The target is uS15, a protein of the small ribosomal subunit, here from a bacterium of the Terrabacteria group. Its site is a mostly helical surface with adjoining loops, where aliphatic side chains lie among many arginines and lysines. The binder is an antibody Fv. Nothing here has been assayed: the structures and all effects on binding are a model's predictions.

Target: MSDNRLHEKDTGSPEVQIAIFSERINHLTDHLKLHAHDHNSRRGLLQLVGKRRRLLNYLQRKDVERYRAVIAKLGLRR

Starting Fv: VH: QVQLQESGGGLVNLGGSMTLSCVASGFILFLYTMSWVRQTPEKTLELVAAIDDVDGIQYYPDTLKGRVTISRDNAKKTLYLQMSSLNFEDTALYYCARGESKIDAMAYWGQGTTVTVSS VL: DIELTQSPPSLPVSLGDQVSISCRSSQSLLDSKGNNLLHWYLQKPGQSPKLVIYKASNRFSGVPDRFSGSGSGTDFTLKISRVAAEDLGLYFCSQTLYDIPTFGSGTKLEIK

In silico complex, binder last:
């Protein structure tokens, strides 16, 4: 699930998409801590956070055990 | 330059409510875990509330759940603490603090605002 | 709840002394990544707390190298090799292993 697949046609899994969003969120967060005036990146970060939240909510409703596993694997908060 | 400035303290009656504010400058508020920590007259430090970076998940000690709320307004660069049903044990100096995720500690603190609960 | 017991509660010193402050945790503060999530703060008189040591042994930016932290699991020590006037005040240990940080009761470092 943490492989380099970025397309749904191979896995399509919410876990893979959440991991990709989380990596991008972490990168943009670190970037904005150094470049606070980059408003385009700030907007992009907020959009990614919203996308990840919706996908986490979807996974939680569909399969709570998969949700708990992805939260634990990625170090996310419940 | 990171700056945190608390306000809204003062004298409040037993059983009353209050809202504290912390104005943040020099950083983007929602990118950091933010906390309210109080110091009692005996100099004991206690977490009152925290709000996680980015996702905004809120944390409260079990002893304070139900009467304390932390929130943030990123547009106003302001962190809030709402407390209700105040008792004498709530008399303290209330600090706003910014967490550092890679350090996992509170690296920046404001000057504090004093709340005194009286009868 | 993780209890942190500091000793001594008060530590009278002369400038230039070497001193140690102890913090004992009711349970291990070692996380799954091998970090000891124990931190030290100094509150100088009339000031807010300032971070000194994070994750047991790392000096925060701007902290002089006369400060060192050691320990693992449940037993932690802050050492000051040559106490200076600016080191006087109230020292707290703190843990962040779980969602709610807790603090030790404090150690007051003061002139004899």

Binder residues carry H: or L: for the heavy or light chain, numbered sequentially along each rather than by an antibody scheme. Target residues have no prefix. Each mutant is built on, and compared with, the baseline, the best design up to that point.

## H:L31F

H:L31, in CDR-H1, rests against T29, L32 and K33. With phenylalanine here, the mutant scores far below the starting baseline. It has no reliable pose, so its contacts cannot be read, but a rigid ring may be too bulky for the space.

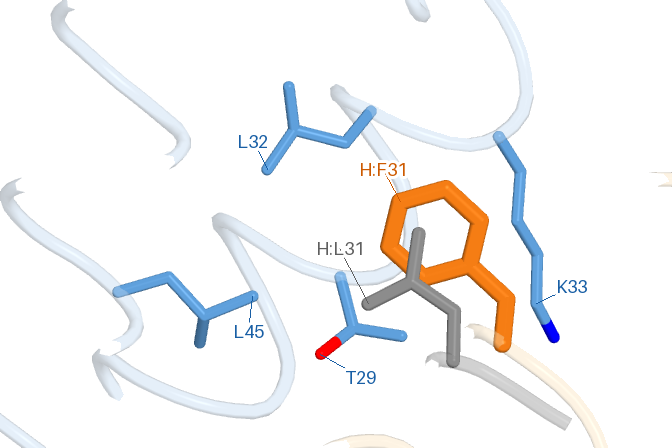
H:L31F near T29, L32, K33 and L45, with the old side chain in gray, the new in orange and target residues in blue. The close-ups each come from a single predicted structure, whose polar contacts are dashed; some don't hold up in repeat predictions, and the text doesn't count them.

## H:D55E

In CDR-H2, H:D55 forms a salt bridge with R52. Lengthening it to glutamate is predicted to boost binding, and the mutant becomes the baseline. H:E55 keeps R52, pairs with R53 as well and packs against V49, although H:F30 loses L46. The extra methylene probably supplies both reach and a little nonpolar surface.

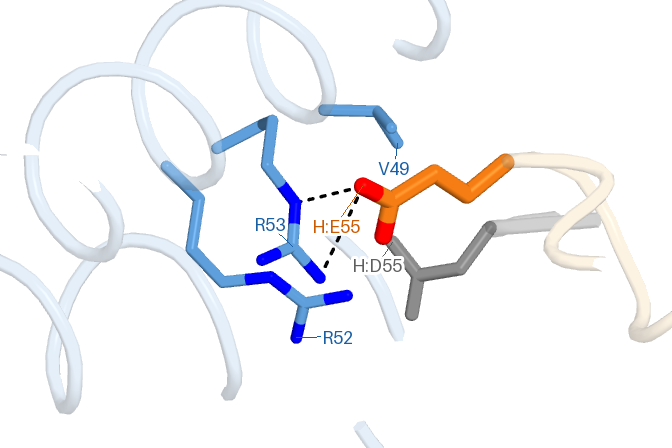
H:D55E with V49, R52 and R53.

## H:L31I

H:L31, now touching L32 and K33, becomes its isomer isoleucine. This is predicted to diminish binding sharply, again leaving no trustworthy pose. Since size and hydrophobicity barely change, the position seems to depend on leucine's shape, which branches farther from the backbone.

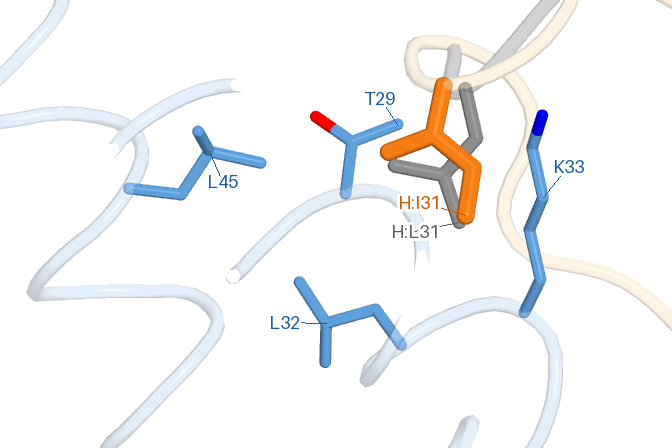
H:L31I with T29, L32, K33 and L45.

## H:T33S and L:D99G

H:T33 in CDR-H1 has no steady contact, while L:D99 in CDR-L3 only grazes R77 and R78. The double mutant scores below the baseline. Neither new residue holds the target, and H:V54 loses V49. Trimming these side chains may loosen the loops, but either mutation could be responsible.

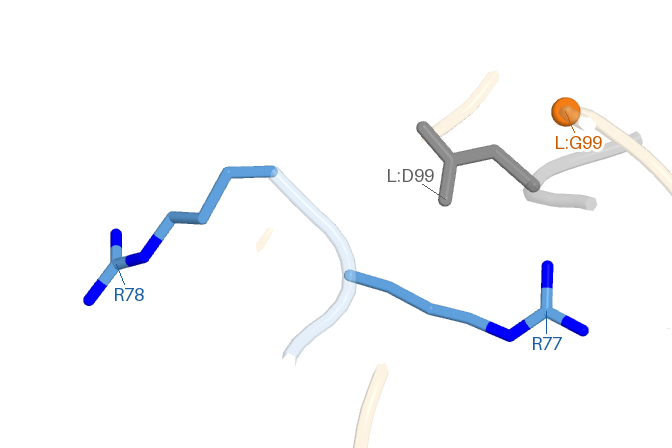
L:D99G with R77 and R78.

## H:V54A and H:Y59V

Both positions are in CDR-H2, where H:V54 lies against L45 and V49, and H:Y59 against R77. The mutant is predicted to bind far worse, and no dependable pose emerges. Shrinking both probably removes too much packing surface, though their shares cannot be separated.

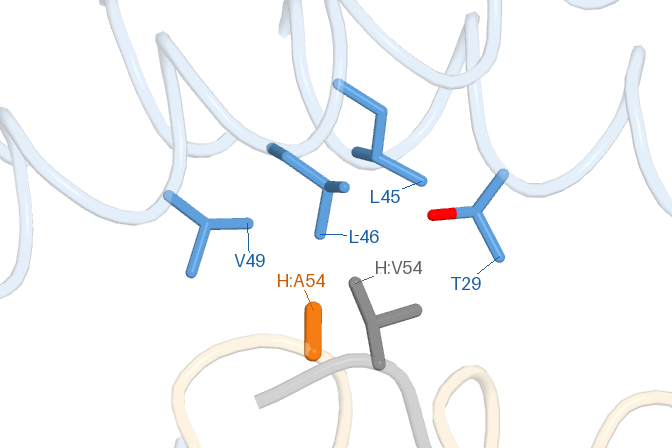
H:V54A with T29, L45, L46 and V49.

## L:D99N

L:D99, with its light touch on R77 and R78, is exchanged for the matching amide. The mutant scores above the baseline and replaces it. L:N99 packs against R77. Although the aspartate forms a salt bridge there in the starting design, that pairing has already faded, so a neutral group may sit more easily at little cost.

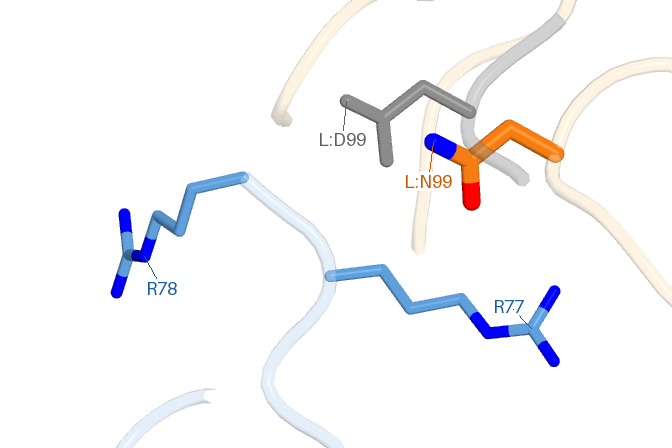
L:D99N with R77 and R78.

## H:D52E and H:S101R

H:D52 in CDR-H2 makes no lasting contact, and H:S101 in CDR-H3 hydrogen-bonds to K33. Together the mutations are predicted to boost binding, and both are carried forward. H:E52 just brushes R77, H:R101 has no steady partner in this structure, and H:L31 regains T29. These modest changes do not explain the gain or show which mutation supplies it.

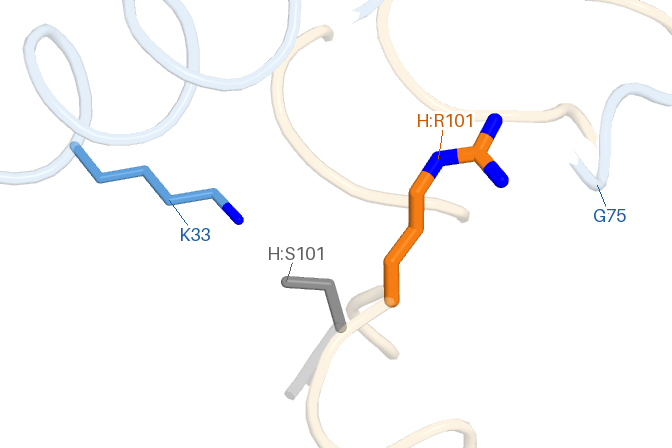
H:S101R with K33 and G75.

## H:D53Q

H:D53, also in CDR-H2, has no stable hold on the target. With glutamine in its place, the mutant is predicted to bind better and becomes the baseline. H:Q53 lightly touches T29 and K33. A longer, neutral side chain may suit the edge of the patch that H:L31 covers, though such faint contacts are thin evidence.

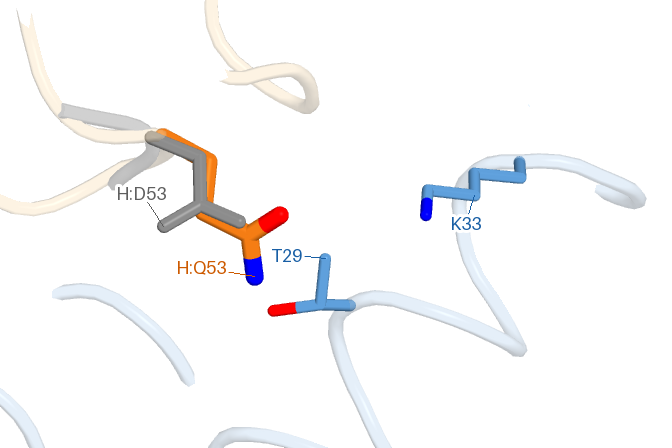
H:D53Q with T29 and K33.

## H:I28F and H:I57E

H:I28 in CDR-H1 packs against A36, and H:I57 in CDR-H2 against R77. The mutant falls far below the baseline in score. Yet H:F28 still meets A36, H:E57 and H:D104 form salt bridges with R77 and R78 respectively, and L:S32 and L:N99 gain hydrogen bonds to the target backbone. The contacts do not account for the loss. A crowded ring or a partly buried carboxylate could contribute.

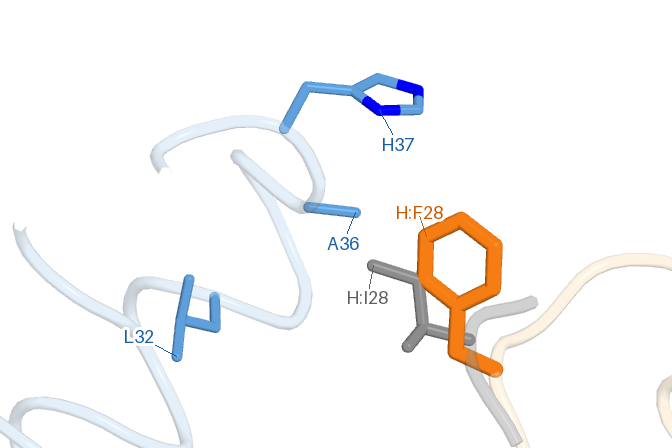
H:I28F with L32, A36 and H37.

## H:F30W and H:Y32P

In CDR-H1, H:F30 leans on R42 and L45, and H:Y32 on K33. Changing both is predicted to diminish binding. H:W30 extends the packing to L46, and H:E55 and H:I57 reach R78, but H:P32 leaves K33 and the positive H:R98 comes close to that lysine. Lost packing, charge repulsion or proline's backbone constraint may outweigh the gains; tryptophan is not tested alone.

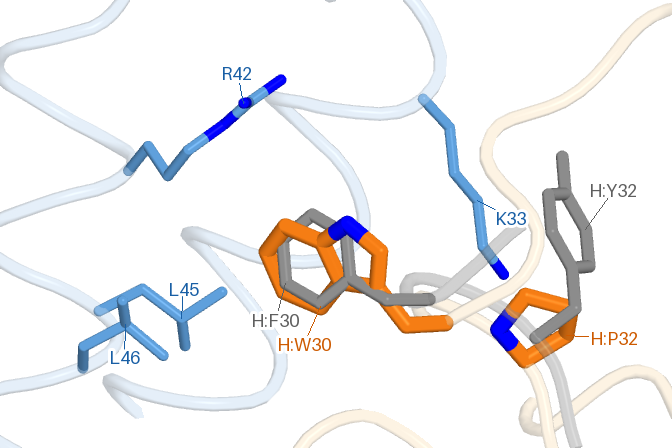
H:F30W and H:Y32P with K33, R42, L45 and L46.

## L:L97F

L:L97 in CDR-L3 has no consistent target contact. The phenylalanine mutant scores about level with the baseline, which stays in place. L:F97 and L:T96 both gain backbone hydrogen bonds to R78, but the ring finds nothing to pack against, which may be why it adds little.

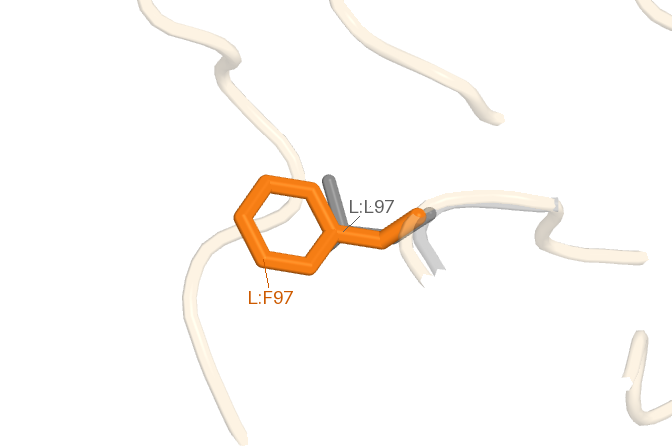
L:L97F, with no target residue near enough to draw.

## H:V54L and H:Y59L

H:V54 now contacts T29 and L45, while H:Y59 only skims R77. With leucine at both, the mutant is predicted to bind worse. H:L54 trades T29 for V49, and H:L59 has no steady contact. New links from H:E55 to R53, and from H:D104 and L:T96 to R78, do not compensate. As with H:Y59V, losing the ring may matter, but H:54 changes in both mutants too.

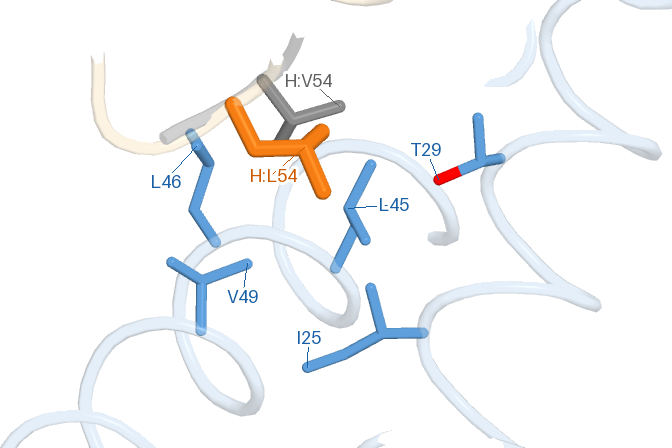
H:V54L with I25, T29, L45, L46 and V49.

## H:L31W and H:V54A

H:L31 covers T29, L32 and K33, next to H:V54 on T29 and L45. Enlarging one and shrinking the other is predicted to diminish binding greatly. H:W31 keeps the leucine's partners and adds L45 and a backbone hydrogen bond to K33, while H:A54 retains only L45. The pose shifts: H:E52, H:Q53 and H:I57 settle on R52, T29 and L56, but H:I28 loses A36, H:F30 loses R42 and H:E55 loses V49. The indole may push the Fv out of register, consistent with a need for leucine's shape, although alanine could share the blame.

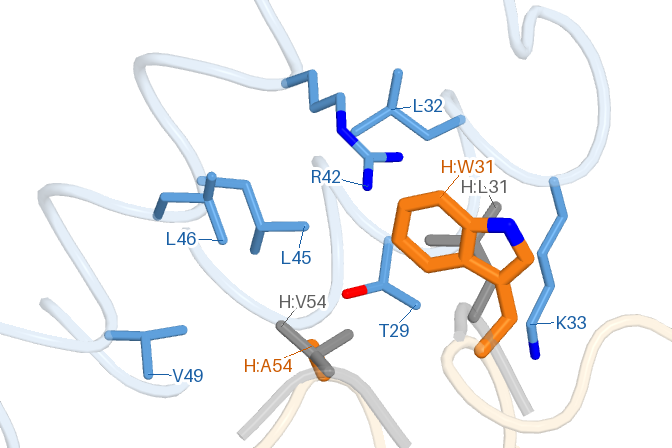
H:L31W and H:V54A with T29, L32, K33, R42, L45, L46 and V49.

## H:E55D

H:E55, which packs against V49 and pairs with R52 and R53, is returned to aspartate. The mutant scores below the baseline. H:D55 keeps the R52 salt bridge, but loses V49 and holds R53 only through a backbone hydrogen bond. H:V54 picks up V49 and L:N99 bonds to the R78 backbone, while H:I57 loses R77. Glutamate is thus favored in two backgrounds, probably for its reach.

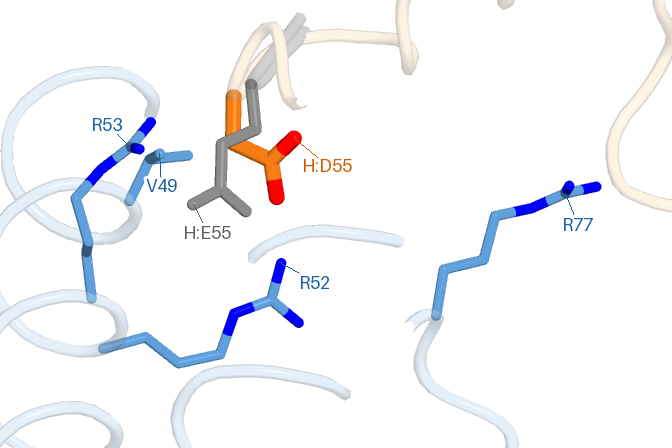
H:E55D with V49, R52, R53 and R77.

## H:Y59F and H:A107V

H:Y59 makes only glancing contact with R77, and H:A107 in CDR-H3 has no steady contact. The mutant is predicted to bind better and takes over as the baseline. H:F59 packs against R77 and R78, while H:V107 stays off the target. H:I57 moves from R77 to R78, L:S32 hydrogen-bonds to the K73 backbone, and the L:T96 backbone bonds to R77. Dropping the hydroxyl may let the ring settle against the arginines, though an indirect effect of valine cannot be excluded.

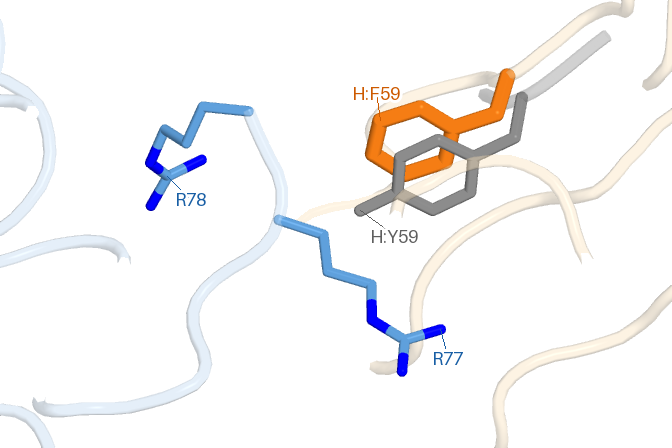
H:Y59F with R77 and R78.

## Overall design and what the target wants

The best design carries H:D52E, H:D53Q, H:D55E, H:Y59F, H:S101R, H:A107V and L:D99N. It scores far above the start, with a confidently predicted interface.

Final Fv: VH: QVQLQESGGGLVNLGGSMTLSCVASGFILFLYTMSWVRQTPEKTLELVAAIEQVEGIQFYPDTLKGRVTISRDNAKKTLYLQMSSLNFEDTALYYCARGERKIDAMVYWGQGTTVTVSS VL: DIELTQSPPSLPVSLGDQVSISCRSSQSLLDSKGNNLLHWYLQKPGQSPKLVIYKASNRFSGVPDRFSGSGSGTDFTLKISRVAAEDLGLYFCSQTLYNIPTFGSGTKLEIK

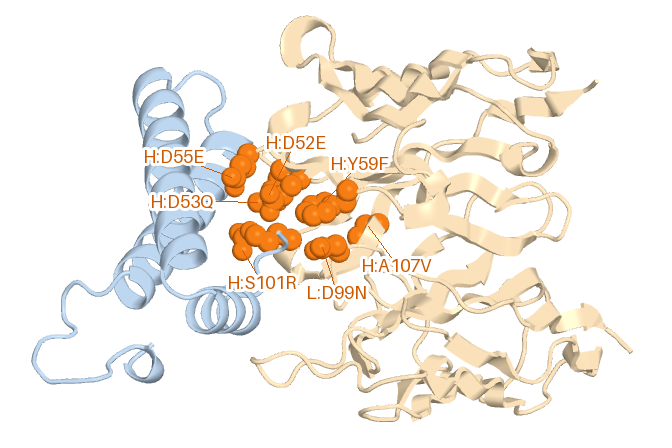
The final complex, with the target in pale blue, the binder in pale orange and side chains that differ from the start as orange spheres.

On the helical face, the predictions favor closely fitted nonpolar side chains. Leucine at H:31, against T29, L32 and K33, is the clearest requirement. Around it, H:I28 meets A36, H:F30 meets R42, H:Y32 meets K33 and H:V54 meets L45. These are worth keeping, though they are changed only in double mutants.

Charge is favored at particular places. H:55 prefers glutamate, which in the final structure packs against V49 and pairs with R52 and R78. H:R101 ends up against N26 and in a salt bridge with D30, although its own contribution is never isolated. At H:53 and L:99, neutral amides score above aspartate despite the basic surroundings.

At R77 and R78, the favored arrangement is packing from H:I57 and an aromatic H:F59. The light chain adds backbone hydrogen bonds from L:T96 and L:Y98 to R77, while L:S32 bonds to the backbone of A72 and K73.

The predictions argue against aromatic or beta-branched replacements at H:31, a shorter acid at H:55, and swapping both H:54 and H:59 for other aliphatic residues. They also discourage judging a mutant by its added salt bridges or hydrogen bonds, since several gain these and still score below the baseline.